Interviewer: The starting design is a nanobody against the MPN domain of the UPF0758 protein NMCC_1157 from Neisseria meningitidis serogroup C.

Target: VLSDPDTVADYLRFHLGQEKVEVSVALLLNRQNQLIAVRELSRGTVAENTIYIREIVKLALDEYADSLIIAHNHPGGSPEPSQEDIMFTRRLAQAMSLVDVSLLDHFIVTAQTVRSFRQLGLM

Starting nanobody: QVQLVETGGGLVQPGGSLRLSCTASGFTYNNFLDNWVRQAPGKGLEWLSLITRYGGSTSYADSVKGRFTISRDNAKNTLYLQMNSLQPDDTAVYFCARLDLVVTGGRVSFSLHWGQGTQVTVSS

Predicted structure:
Amino acid sequence: VLSDPDTVADYLRFHLGQEKVEVSVALLLNRQNQLIAVRELSRGTVAENTIYIREIVKLALDEYADSLIIAHNHPGGSPEPSQEDIMFTRRLAQAMSLVDVSLLDHFIVTAQTVRSFRQLGLM
Amino acid sequence: QVQLVETGGGLVQPGGSLRLSCTASGFTYNNFLDNWVRQAPGKGLEWLSLITRYGGSTSYADSVKGRFTISRDNAKNTLYLQMNSLQPDDTAVYFCARLDLVVTGGRVSFSLHWGQGTQVTVSS
């Protein structure tokens, strides 16, 4: 019924939080902030789960996105962003800004919690 | 006041098909992601499929991929789930759920709304 942070966390946990491997997704928005696509970016173990920023840039441009939201789960249960997550997010935001696309947020999802990079001051 | 209403459930024999509908009313925001979810007797919620409002993206759980098809009629504000090759373990209450997405000043917020559910029973 009512907008509630726990409701958002429940949806993300429901969709991503039960995955046994790391899965990353992008939610792509147009200039009117309409959600136009949901795309899986990667799936697999950390060693096999490589995300190339150029592919995300290409995806955003091909979909005519004005902004994006990314999310991924931590199957090990820690909601804390890794240093790799932080560096990747900052590099992605920089790359997106050069092509006039905004990275609005990055969510880390576990079975129990959801963490926002923006709320944590990491972007 | 927002409302999602599911219809189209019922009893069907194994191997049969059903089409579920979910009609939305009272929503003022047009930025949303629609989902189908089910709950089998004594089990937790299982996400099945999603679709964006403009039909630009669909996704399916592995358990239903190839058998179920999600679609939307924006003129009728109605979400559909075409279910084919139904088996007894597809027996469940099926819910539609709408995730509204609001972006204000670069901040993102979500609002999740549920329908009341419709019973699907697959049995000889």
């Amino acid at each position: 019924v009512l907008s509630d942070p726990d409701t958002v966390a429940d949806y993300l946990r429901f969709h991503l939080g039960q995955e046994k491997v790391e899965v990353s997704v992008a939610l792509l928005l147009n200039r009117q902030n309409q959600l136009i696509a949901v795309r899986e970016l990667s799936r697999g173990t950390v060693a096999e789960n490589t995300i190339y920023i150029r592919e995300i840039v290409k995806l955003a441009l091909d979909e005519y996105a004005d902004s994006l939201i990314i999310a991924h789960n931590h199957p090990g249960g820690s909601p804390e962003p890794s240093q790799e997550d932080i560096m990747f997010t900052r590099r992605l935001a920089q790359a997106m800004s050069l092509v006039d696309v905004s990275l609005l947020d990055h969510f880390i999802v576990t079975a129990q919690t959801v963490r926002s990079f923006r709320q944590l001051g990491l972007m | 006041q927002v409302q999602l209403v599911e219809t189209g459930g019922g009893l069907v024999q194994p191997g049969g098909s059903l089409r579920l509908s979910c009609t939305a009313s009272g929503f003022t925001y047009n930025n949303f992601l629609d989902n189908w979810v089910r709950q089998a007797p004594g089990k937790g919620l299982e996400w099945l499929s999603l679709i964006t409002r403009y039909g630009g993206s669909t996704s399916y759980a592995d358990s239903v991929k190839g058998r179920f098809t999600i679609s939307r009629d924006n003129a009728k504000n109605t979400l559909y789930l075409q279910m084919n090759s139904l088996q007894p373990d597809d027996t469940a209450v099926y819910f539609c759920a709408r995730l509204d997405l609001v972006v204000t000043g670069g901040r993102v917020s979500f609002s999740l709304h549920w329908g009341q559910g419709t019973q699907v029973t697959v049995s000889s």

How does it sit?

Designer: All structures and binding effects here are computed predictions, not experimental measurements. Numbering is sequential along each chain, with no antibody scheme. CDR1 and CDR2 lie along the target's loop and strand from N33 to R39. CDR3 covers target L29, I69 and L104 and reaches helical V8 and Y11, while the framework rests against target F14 and H15.

Interviewer: What does G55R do in CDR2?

Designer: G55 has no steady target contact. With arginine, predicted binding is stronger, and this mutant becomes the template for further edits. R55 lies against target I36, forms a salt bridge with E63 and hydrogen bonds to its backbone, probably anchoring the loop. Binder S59 also gains a hydrogen bond to the target's V38 backbone.

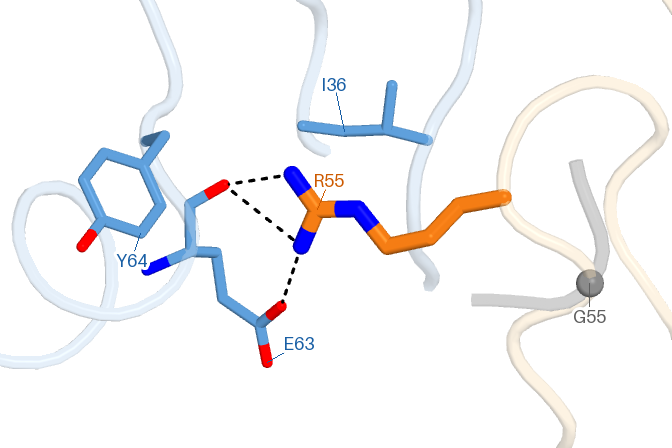
G55R, with the old side chain gray, the new one orange, and target I36, E63 and Y64 blue. Here and below, any dashes link polar atoms that lie close in one sampled model; the text follows the consensus of the predictions, so the two can differ.

Interviewer: And T52F/F110P?

Designer: T52 in CDR2 touches target I36 and A37, hydrogen bonding to the I36 backbone, while F110 in CDR3 meets target V8 and L27. Predicted affinity falls sharply. The mutant cannot be placed reliably, so its contacts are unknown. Crowding at 52 or losing the ring at 110 could each contribute.

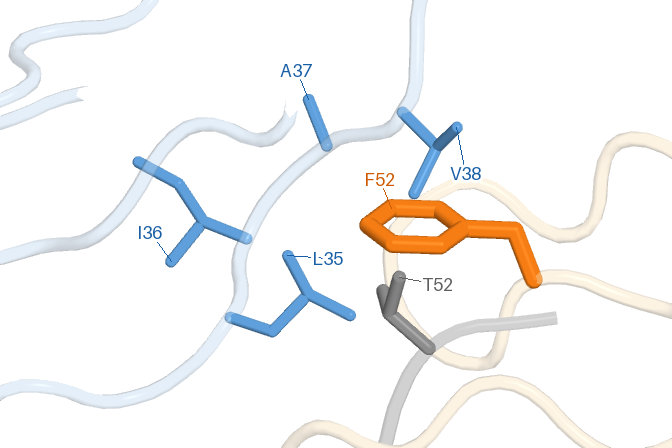
T52F beside target L35, I36, A37 and V38.

Interviewer: What about L112Y in CDR3?

Designer: L112 touches target D10 and Y11. Predicted binding is about the same, so the template stays. Tyrosine retains only the Y11 contact. Binder F110 gains target F107 while binder L33 loses Y11, perhaps an even trade.

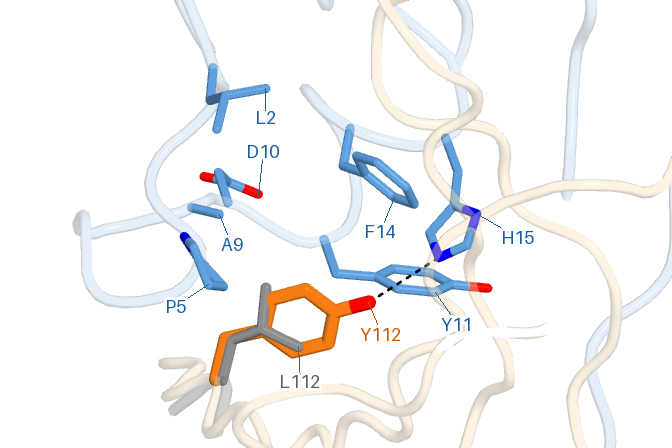
L112Y near target D10, Y11 and F14.

Interviewer: How does S59T fare?

Designer: S59 in CDR2 hydrogen bonds to the target's V38 backbone. The edit is computed to be neutral and is left out. Threonine makes the same bond, suggesting that either hydroxyl serves.

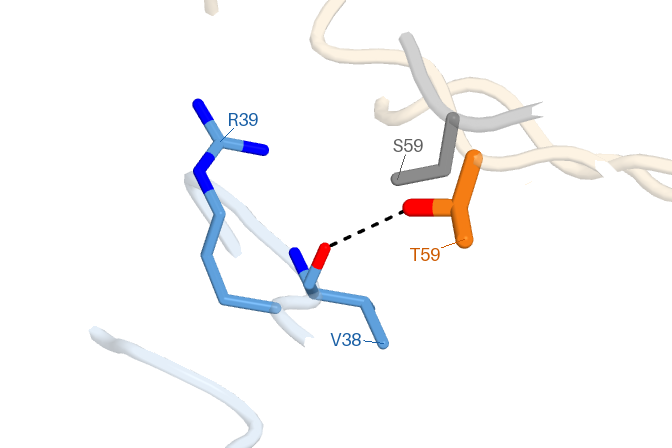
S59T with target V38 and R39.

Interviewer: And L112W?

Designer: Again the edit replaces the leucine against target D10 and Y11. Predicted affinity holds level, and leucine stays. Tryptophan touches Y11, apparently finding no use for its extra bulk.

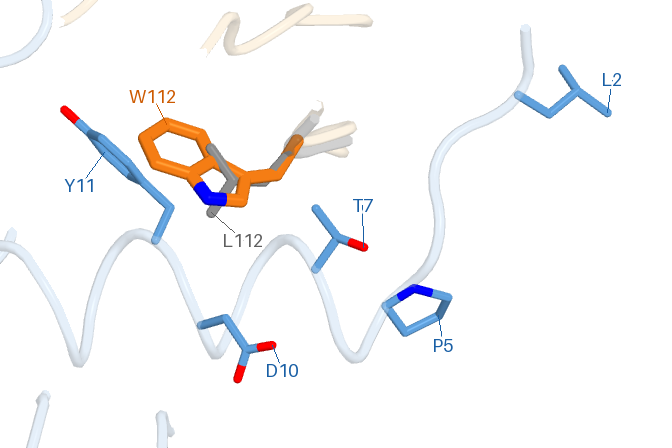
L112W near target L2, D10 and Y11.

Interviewer: What happens with Y54V?

Designer: Y54 in CDR2 leans on target loop residue Q34. The mutant outperforms the template in silico and replaces it. Valine touches Q34 too, so the contacts do not explain the gain. A compact side chain may simply fit more easily.

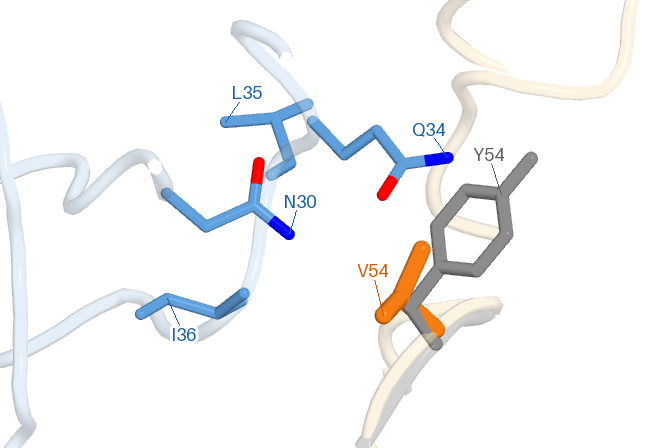
Y54V beside target N30, Q34 and I36.

Interviewer: What about V108P/S109D in CDR3?

Designer: V108 sits against target I69 and L104, and S109 has no lasting partner. Predicted affinity rises, so both edits join the template. P108 keeps only I69, D109 has no steady contact, and binder F110 now reaches I69 too. Proline may stiffen the loop helpfully, but neither edit can be credited alone.

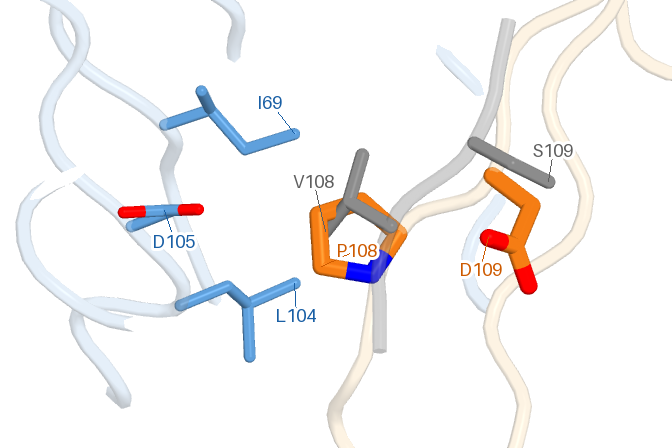
V108P/S109D with target I69, L104 and D105.

Interviewer: And N31H in CDR1?

Designer: N31 hydrogen bonds to the backbone of target N33 and L35 and touches Q34. Predicted binding is weaker. Histidine still meets Q34, but exchanges those bonds for one to the target's Q32 backbone. Asparagine's amide probably matches this loop better, and it stays.

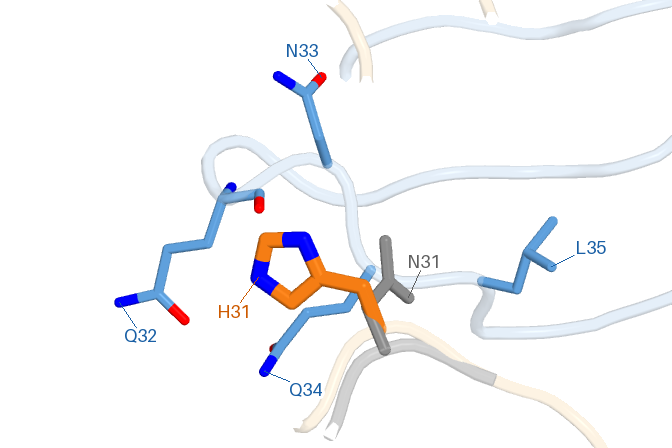
N31H along target Q32, N33, Q34 and L35.

Interviewer: How does R55A/R107P compare?

Designer: R55 holds target I36 and E63, while R107 in CDR3 only grazes target Q119. The pair is computed to be strongly unfavorable. A55 keeps I36 but loses E63, and P107 has no steady contact. The missing salt bridge and hydrogen bond are plausible causes, though proline may also distort CDR3.

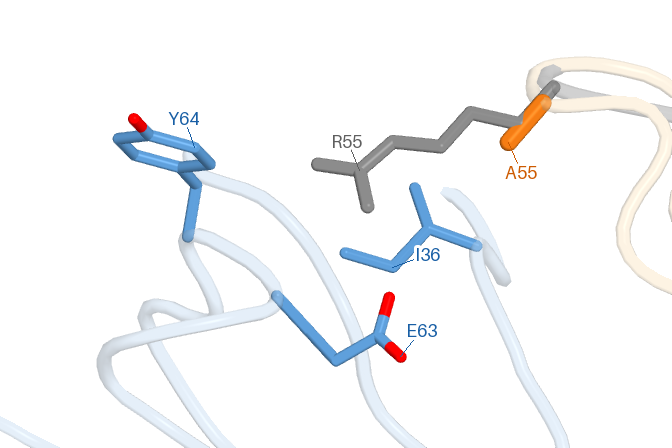
R55A with target I36, E63 and Y64.

Interviewer: What does S111M do?

Designer: S111 in CDR3 has no consistent contact. The mutant ties with the template in silico and is not kept. Methionine reaches target L2, but touching that terminal loop seems to add little.

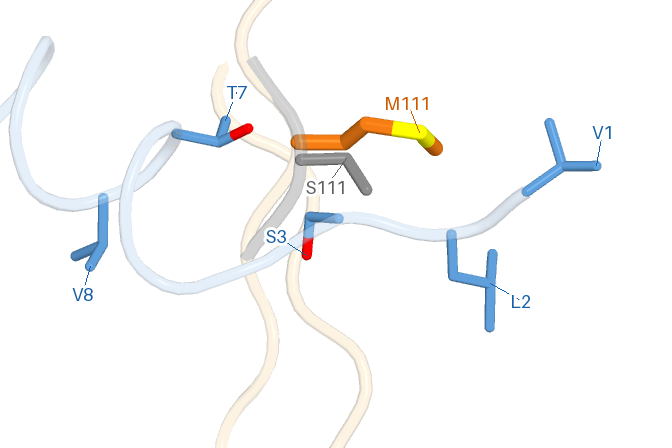
S111M near target L2, T7 and V8.

Interviewer: And L33I?

Designer: L33 in CDR1 nestles against target Y11 and L35. Predicted affinity falls. Isoleucine keeps L35 but loses Y11, so branching nearer the backbone probably stops it from bridging the two.

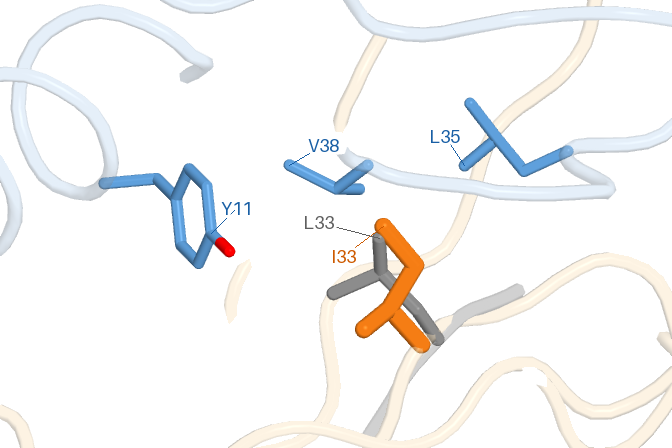
L33I among target Y11, L35 and V38.

Interviewer: What about R107Q?

Designer: Binder R107 just brushes target Q119. Predicted binding is essentially unchanged, so the template stands. Glutamine skims target R118, which also gains a hydrogen bond to the binder's G106 backbone. This side chain appears peripheral.

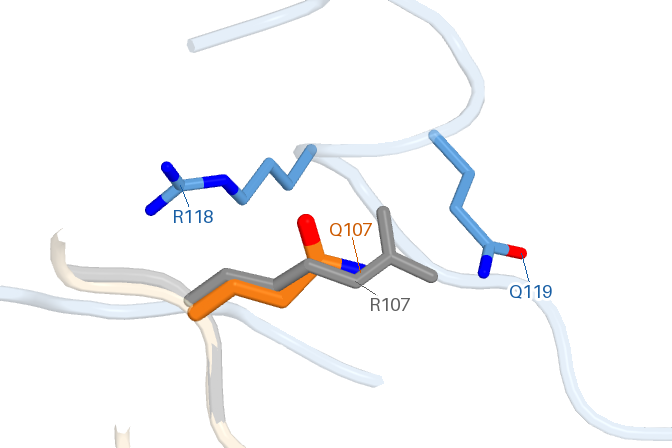
R107Q beside target R118 and Q119.

Interviewer: How does L101Y fare?

Designer: L101 in CDR3 rests on target L29 and L35. The mutant underperforms by a wide margin in silico. Tyrosine leaves L29, touching target N33, Q34 and L35 and hydrogen bonding to the L35 backbone. Binder N31 loses its own bond there, and F110 loses target L27. The larger ring seems to disrupt its neighbors.

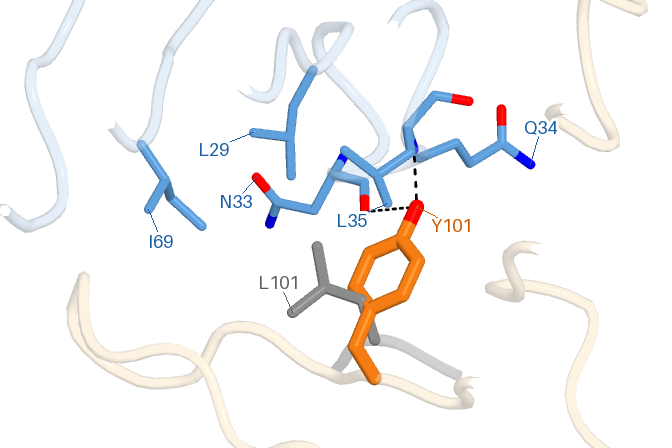
L101Y with target L29, N33, Q34 and L35.

Interviewer: And S57L in CDR2?

Designer: S57 touches target A37 and hydrogen bonds to R39. Predicted binding is much weaker. Leucine keeps A37 but cannot make that bond. Binder S59 also loses its bond to target V38, and T52 its contact with target L35, suggesting that the bulk pushes CDR2 out of position.

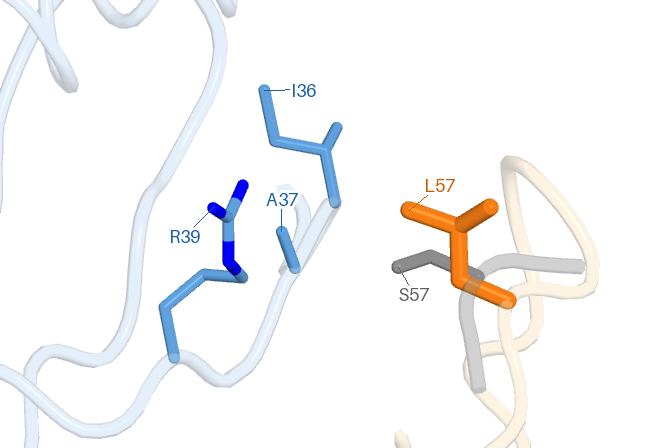
S57L against target I36, A37 and R39.

Interviewer: What happens with N30S/L101K?

Designer: Binder N30 in CDR1 lightly touches target Q34, and L101 covers target L29 and L35. Predicted affinity falls steeply. S30 has no steady contact, and K101 meets only target N33. Binder V103, P108 and F110 lose target N33, I69 and L27, respectively. A charge probably suits this hydrophobic patch poorly, although N30S may contribute.

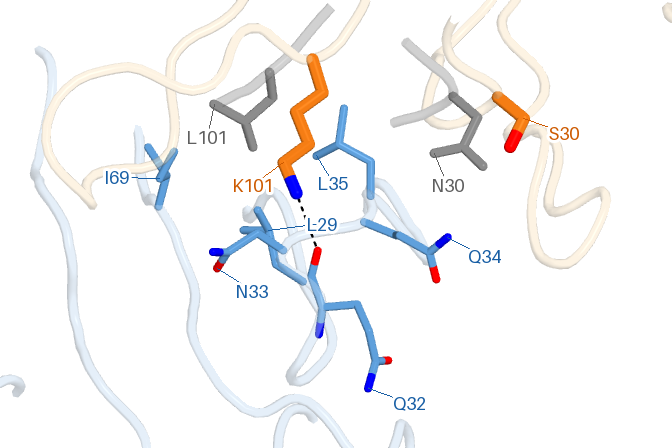
N30S/L101K near target L29, N33, Q34 and L35.

Interviewer: Which design ranks highest overall?

Designer: The template carrying Y54V/G55R/V108P/S109D. Its predicted binding is far stronger than the starting design's, with moderate confidence in the modelled interface.

Its sequence: QVQLVETGGGLVQPGGSLRLSCTASGFTYNNFLDNWVRQAPGKGLEWLSLITRVRGSTSYADSVKGRFTISRDNAKNTLYLQMNSLQPDDTAVYFCARLDLVVTGGRPDFSLHWGQGTQVTVSS

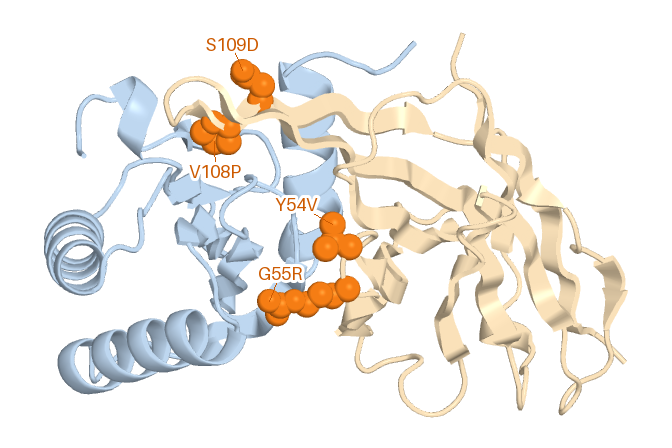
The final complex, with the target pale blue, the binder pale orange and the Y54V/G55R/V108P/S109D side chains as orange spheres.

Interviewer: What does this target want from a binder?

Designer: The predictions favor polar partners along the target's N33 to R39 stretch: an amide at binder 31 and small hydroxyl residues at 57, 59 and probably 52. Nearby, they favor arginine at 55 reaching target E63, and valine over tyrosine at 54.

For the hydrophobic surface, they favor binder leucines at 33 and 101, alongside F110 and the P108/D109 pair, with framework V37, W47 and W114 covering target F14. Binder positions 107, 111 and 112 accept some changes without predicted gain. The edits to avoid are those that trade away existing hydrogen bonds at 31 or 57, shift the branching at 33, or put a large ring, and probably a charge, at 101.